# Reading a nanobody interface on a RimJ/RimL acetyltransferase

The target is a RimJ/RimL-family protein N-acetyltransferase from Microbacteriaceae, possibly a single domain of it. The site combines a helical face with neighboring loops and strand residues.

Target: MVRPVTLSSPLLRLDQLLPADAERVYEYCQDPIFERYLHIPWPYQRSDADSFVSGYIPAAWAADSEYTWAVRDPETAQLLGVIGLRLPSASIGYWLGAPHRGHGHIPEAQRLVIEWAFANGVVDTISWQCLEGNMASARSARNAGFTFTGVGPAIQAHRDGTYPPSWHAVLRSSDTREPKDGWPLEQPLGDPPPGADSPAGCG

Starting nanobody: QVQLVESGGGLVRTGGSLRLSCAASGSILKYSPVKWYRQAPGLQREWIATIWFSGSTYYASSVEGRFTGSRENEETVYLYLNNLEPEDTAVYYCEVHDYFEQETYWGQGTQVTVSS

Co-folded model of the target and the binder:
Amino acid sequence: MVRPVTLSSPLLRLDQLLPADAERVYEYCQDPIFERYLHIPWPYQRSDADSFVSGYIPAAWAADSEYTWAVRDPETAQLLGVIGLRLPSASIGYWLGAPHRGHGHIPEAQRLVIEWAFANGVVDTISWQCLEGNMASARSARNAGFTFTGVGPAIQAHRDGTYPPSWHAVLRSSDTREPKDGWPLEQPLGDPPPGADSPAGCG
Amino acid sequence: QVQLVESGGGLVRTGGSLRLSCAASGSILKYSPVKWYRQAPGLQREWIATIWFSGSTYYASSVEGRFTGSRENEETVYLYLNNLEPEDTAVYYCEVHDYFEQETYWGQGTQVTVSS
Repeated sequence: MVRPVTLSSPLLRLDQLLPADAERVYEYCQDPIFERYLHIPWPYQRSDADSFVSGYIPAAWAADSEYTWAVRDPETAQLLGVIGLRLPSASIGYWLGAPHRGHGHIPEAQRLVIEWAFANGVVDTISWQCLEGNMASARSARNAGFTFTGVGPAIQAHRDGTYPPSWHAVLRSSDTREPKDGWPLEQPLGDPPPGADSPAGCG
Repeated sequence: QVQLVESGGGLVRTGGSLRLSCAASGSILKYSPVKWYRQAPGLQREWIATIWFSGSTYYASSVEGRFTGSRENEETVYLYLNNLEPEDTAVYYCEVHDYFEQETYWGQGTQVTVSS
């Protein structure tokens, strides 16, 4: 059993979600991009946030089935988003509230979780997936050093019972952390810039 | 071992109602959504409802307004089928993806038959 653990860097604090965080989770999960890309209830209700923060997450820690951290500003303790590692698949997932995107928070949070998981022998390979087209989640995974492995079905049915095409990637403990070639991030439409840290999951 | 059991199907006339239940052993329903599907002979399985552990519900357009899902407790979810039409005739299944074990379970199904 892994006891809940705090992970820190000068830029972020990853710690335990608290009941008071439910209000902010509720607010962040109103973002329409979450409807498109996340397997969450929609419209997202306050009861969904309460159940996530105070029910599901603590139970998953206790069962060693998923480790989810609050992503926080280290000085203010403001909740910025969440990041988690699901077992046994070793699947990493994350999201940020819309105001906090585009500042490199997700790659930093990924680094903290990945290094902790490898250093403590939790896993030796981490997987990642998102619904096809979630460009910002894919950019974050590439920037964390994941190797794209292809397109396949979603692991579980989406909200509407379908299994949409999903992008998949892996990172082994022995891999470099530099961004790698082979990602489907080339834009046919000349999309505008850069780097939003977009959501991968709300749980 | 997780067991999912659907019940409550039967024969009903057009306009009638039924209550289906999805029951699970253990605590699998505590933190996992329950999805309802149906399959008519010769057709593909159709998703019809999702009931989240929070109590939130989501429906396919074909049944919205007529079917209502609810969570009874940590072991049982209901699907109320109202204003049934002959095209609702199908085997109804519940499905649970257990996030803790990362396994997907299906019940054996319960037959609903709607006569003219």

Numbering runs sequentially along each chain, not by an antibody scheme. All structures and binding changes here come from computed models of each variant, not from measurements.

## 1. F53L+F100D

Binder Phe53 in CDR2 rests on target Ser51, while Phe100 in CDR3 covers target Tyr56, Ala59, Ala60, Ala63 and Ser65. If F53L+F100D is made, predicted binding is far poorer, with no reliable pose. A charge on that largely nonpolar patch is a plausible culprit, though the edits aren't separated.

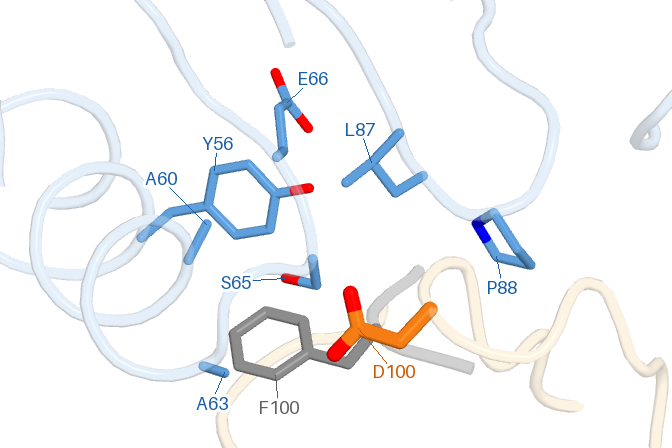
F100D overlaid on the earlier pose near target Tyr56, Ala60 and Ala63, with the old side chain gray, the new one orange and target residues blue. In every panel, a dashed line is a polar contact in that particular model; some don't hold up in repeat predictions, and the text doesn't count them.

## 2. S54A+Q102L

Binder Ser54 in CDR2 hydrogen-bonds to target Asp48, and Gln102 in CDR3 to target Ser89 and the Leu87 backbone. In the model, this pair appears to disfavor binding strongly, leaving the placement uncertain. Neither new side chain can form hydrogen bonds, which may be why.

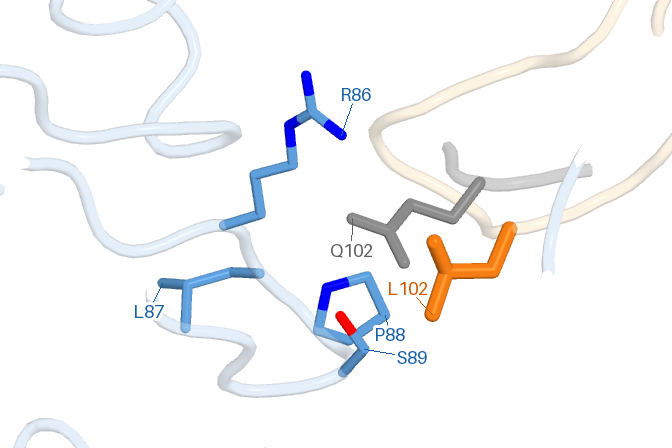
Q102L overlaid on the earlier pose beside target Arg86, Leu87, Pro88 and Ser89.

## 3. S54H+H97L

Here Ser54, the partner of target Asp48, changes along with CDR3's His97, which hydrogen-bonds to target Gln156. The prediction is a much looser binder than the starting design, without a trustworthy pose. Histidine may be too bulky at 54, but Leu97 could also contribute.

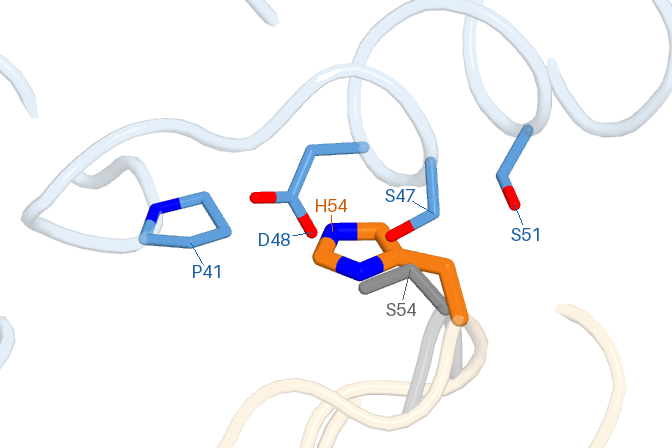
S54H overlaid on the earlier pose near target Pro41, Asp48 and Ser51.

## 4. F53Y+Q102E

The binder's Phe53 touches target Ser51, and its Gln102 lies along target Leu87, Pro88 and Ser89. F53Y+Q102E is predicted to make the binder more potent, and this becomes the working design.

Tyr53 also reaches target Tyr56 and Gly203, hydrogen-bonding to the latter's backbone. Glu102 gives up Leu87, bonds to Ser89's side chain and backbone, and packs against Arg86. An acid beside arginine makes sense, though either edit could explain the gain.

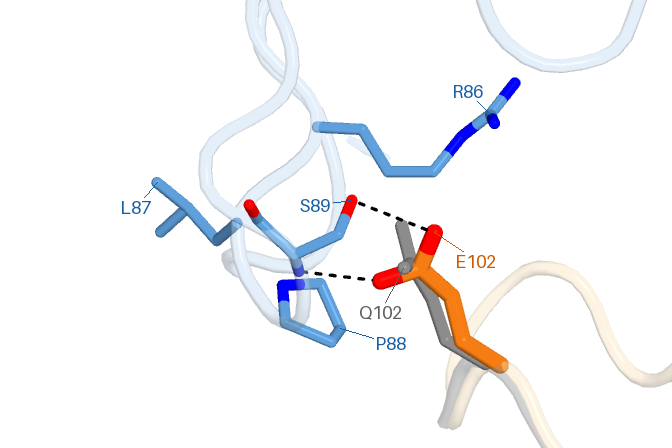
Q102E beside target Arg86, Leu87, Pro88 and Ser89.

## 5. H97F

In the working design, binder His97 simply leans on target Gln156. With H97F, the modelled association seems to improve, so the edit is kept.

Phe97 touches target Ile155 as well as Gln156. The added hydrophobic packing probably accounts for the gain, which comes despite Tyr53 losing its hydrogen bond to Gly203.

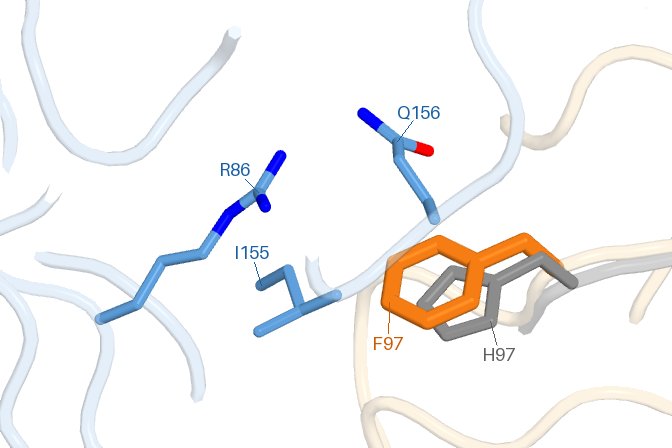
H97F near target Arg86, Ile155 and Gln156.

## 6. S54L

This candidate changes only binder Ser54, which packs against and hydrogen-bonds to target Asp48. If S54L is made, predicted binding is much poorer, and no convincing complex emerges. Leucine removes the hydroxyl and presumably crowds a carboxylate with nonpolar bulk.

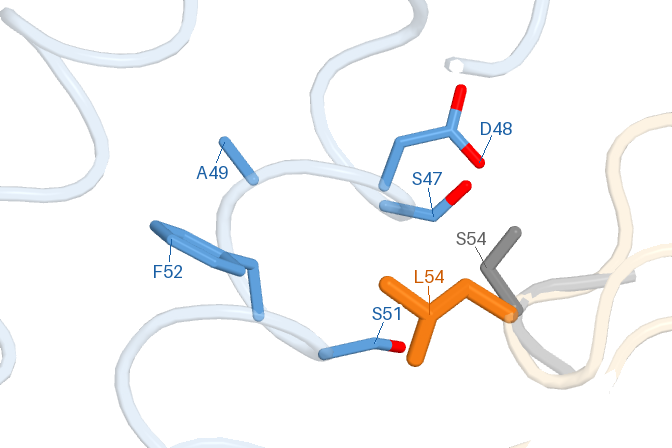
S54L overlaid on the earlier pose near target Asp48, Ser51 and Phe52.

## 7. S54D

The same serine, facing target Asp48, now becomes aspartate. Taken on its own, S54D is predicted to disfavor binding heavily, again without a dependable pose. Polarity alone seems insufficient: a hydrogen-bond donor gives way to a charge that should repel Asp48.

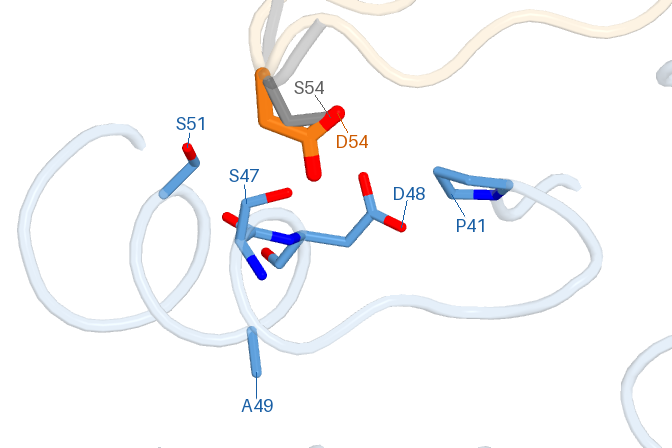
S54D overlaid on the earlier pose near target Pro41, Asp48 and Ser51.

## 8. Y31D+P33R

In CDR1, binder Tyr31 lies on target Gly55, Tyr56 and Ala59, while Pro33 only grazes target His39. This candidate is predicted to bind far more loosely than the working design, and its position is unresolved. Losing the ring from the helix could explain that, as could fitting in a long arginine.

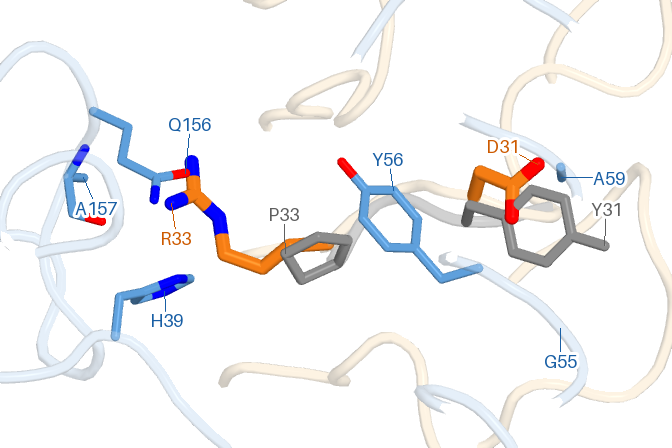
Y31D+P33R overlaid on the earlier pose near target His39, Gly55, Tyr56 and Ala59.

## 9. E95Q

Binder Glu95 in CDR3 makes only glancing contact with target Ala157 and Tyr163. E95Q renders the binder far less potent in the prediction.

Gln95 has no consistent target contact, and the salt bridge that the working design's Glu102 makes with target Arg86 disappears. The local contacts don't explain so large a drop, so the effect may be indirect.

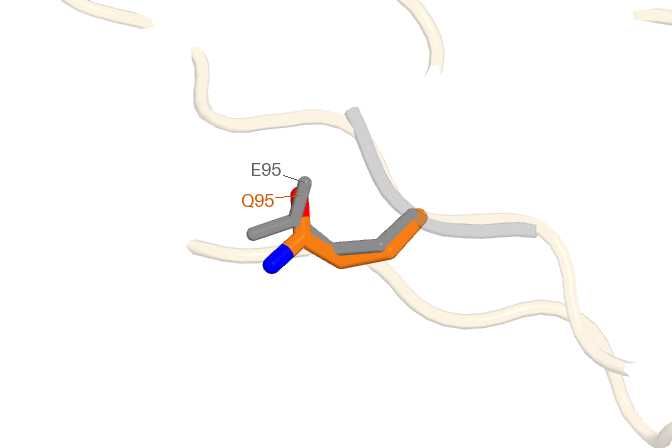
E95Q with the old binder overlaid on the new pose, and no target residue close enough to draw.

## 10. Y31N+Y58G

Binder Tyr31 covers the target helix at Gly55, Tyr56 and Ala59, and Tyr58 in CDR2 packs against target Arg159. With Y31N+Y58G, the computed association deteriorates sharply, and the docking becomes unreliable. Removing two rings probably costs too much contact surface, though their shares are unknown.

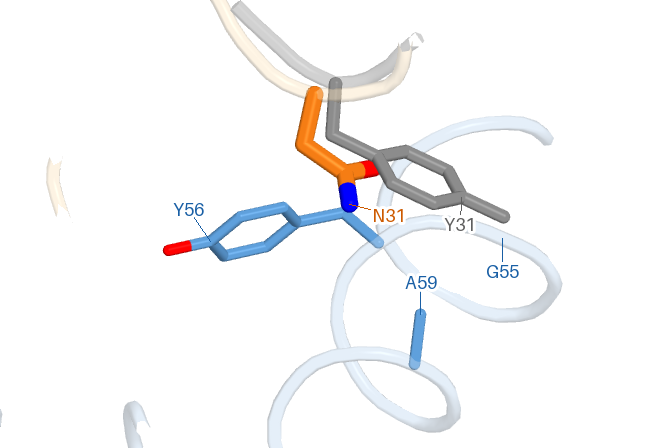
Y31N overlaid on the earlier pose beside target Gly55, Tyr56 and Ala59.

## 11. S54G+F100L

These edits replace binder Ser54, bonded to target Asp48, and Phe100, spread over the target patch from Tyr56 to Ser65. If both are made, binding is expected to be far poorer, with no credible pose. Losing the serine hydroxyl might suffice, so whether leucine can serve at 100 stays open.

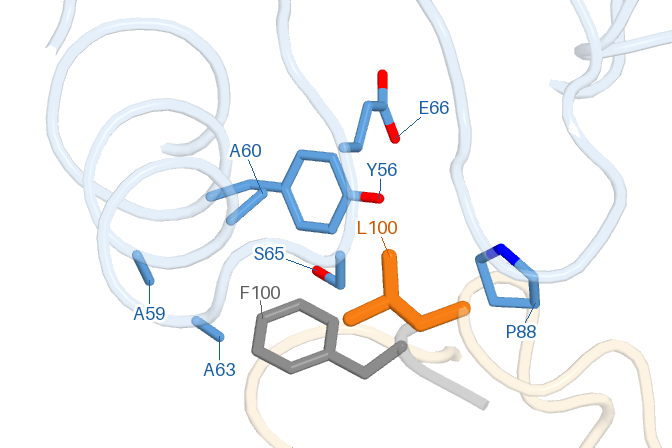
F100L overlaid on the earlier pose near target Tyr56, Ala59, Ala60 and Ala63.

## 12. Y31W+P33T

Binder Tyr31 sits against target Gly55, Tyr56 and Ala59, and Pro33 brushes target His39. Together, the edits appear to favor predicted binding strongly, and both enter the working design.

Trp31 touches the same three residues, while Thr33 just reaches target Gln156. Binder Lys35 gains packing on target Arg159, and Tyr99 loses its packing on Gln156. A broader ring may cover the small glycine and alanine better, or removing proline may let CDR1 settle. Neither edit is tested alone.

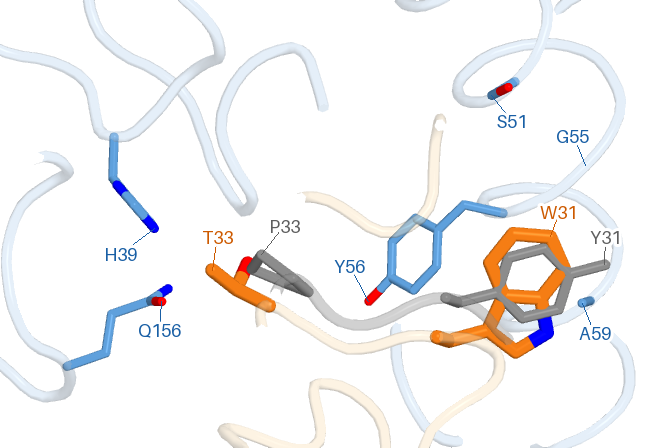
Y31W+P33T near target His39, Gly55, Tyr56, Ala59 and Gln156.

## 13. Y99N

Binder Tyr99 in CDR3 now packs only on target Tyr56. The model puts Y99N on par with the working design, which keeps its tyrosine.

Asn99 still touches Tyr56 and adds a hydrogen bond to target Arg86, while Phe97 loses contact with Ile155. The gain and loss may cancel.

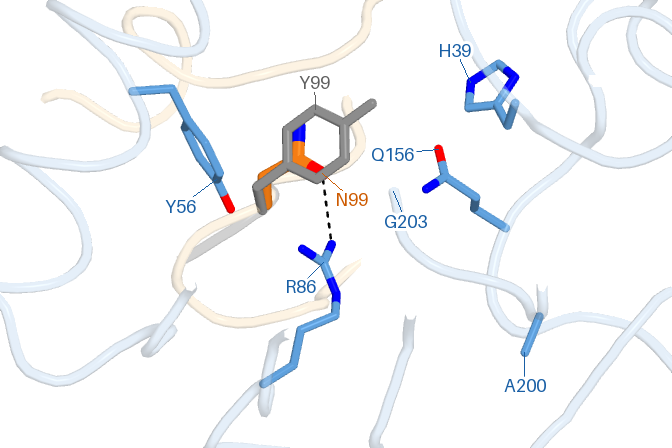
Y99N near target Tyr56, Arg86 and Gln156.

## 14. Y53F

Binder Tyr53 contacts target Ser51, Tyr56 and Gly203. Reverting it leaves the binder neither more nor less potent in the prediction, and Tyr53 stays.

Phe53 keeps all three contacts, and binder Tyr99 picks up a hydrogen bond to target Gln156. The hydroxyl at 53 looks dispensable. That hints that Q102E drove the gain in candidate 4, although the background has since changed.

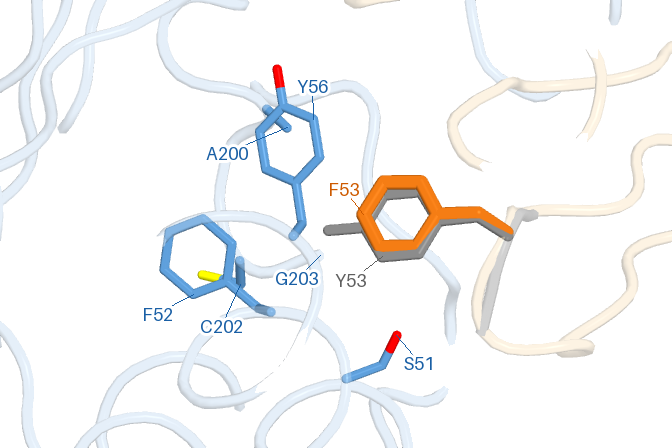
Y53F near target Ser51, Tyr56 and Gly203.

## 15. Y53S+E102Q

Binder Tyr53 packs on target Ser51, Tyr56 and Gly203. Glu102 forms a salt bridge with target Arg86, bonds to Ser89, and touches Pro88 and Ile155. With Y53S+E102Q, the modelled association deteriorates greatly, and the pose is doubtful. Both a ring and a charge pair are removed. The starting design docked with Gln102, which casts some suspicion on Ser53.

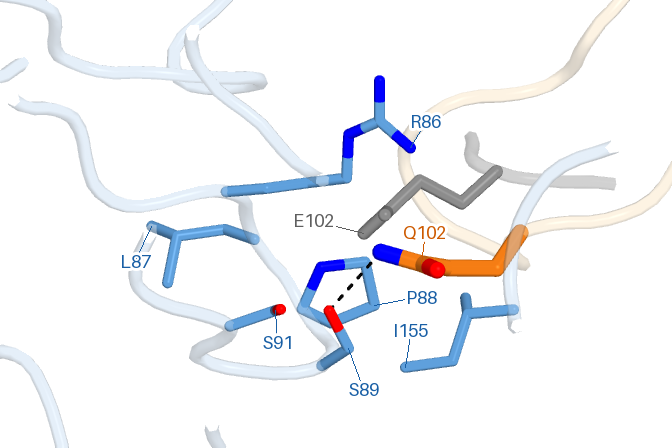
E102Q near target Arg86, Pro88, Ser89 and Ile155.

## What the target wants

The best design is candidate 12, carrying Y31W+P33T+F53Y+H97F+Q102E. It is predicted to bind far better than the start, with a confidently modelled interface.

Final nanobody: QVQLVESGGGLVRTGGSLRLSCAASGSILKWSTVKWYRQAPGLQREWIATIWYSGSTYYASSVEGRFTGSRENEETVYLYLNNLEPEDTAVYYCEVFDYFEEETYWGQGTQVTVSS

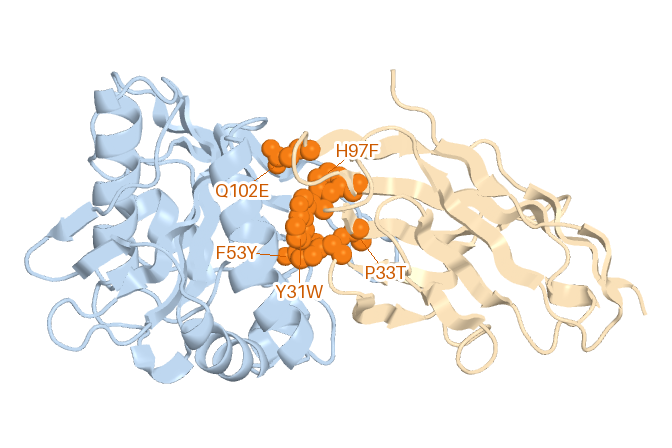
The final complex, with the target pale blue, the binder pale orange and side chains that differ from the start as orange spheres.

The predictions favor aromatic cover for the target helix around Tyr56: Trp31 (gained together with Thr33), Phe100, and tyrosine or phenylalanine at 53. They also favor Phe97 against target Ile155 and Glu102 beside target Arg86 and Ser89. Position 99 accepts tyrosine or asparagine.

Target Asp48 appears to want a small hydrogen-bond donor at binder position 54, since every candidate lacking Ser54 fares far worse. Binder Ser56 also bonds to Asp48, while Lys35, Trp47, Thr50, Trp52 and Tyr58 hold the loop around target Arg159, though none of these is tested alone.

The models argue against bulk or negative charge at 54, and against neutralizing Glu95 despite its slight contact. Shrinking the rings at 31, 53, 58 or 100 also looks risky, but that evidence comes only from paired edits.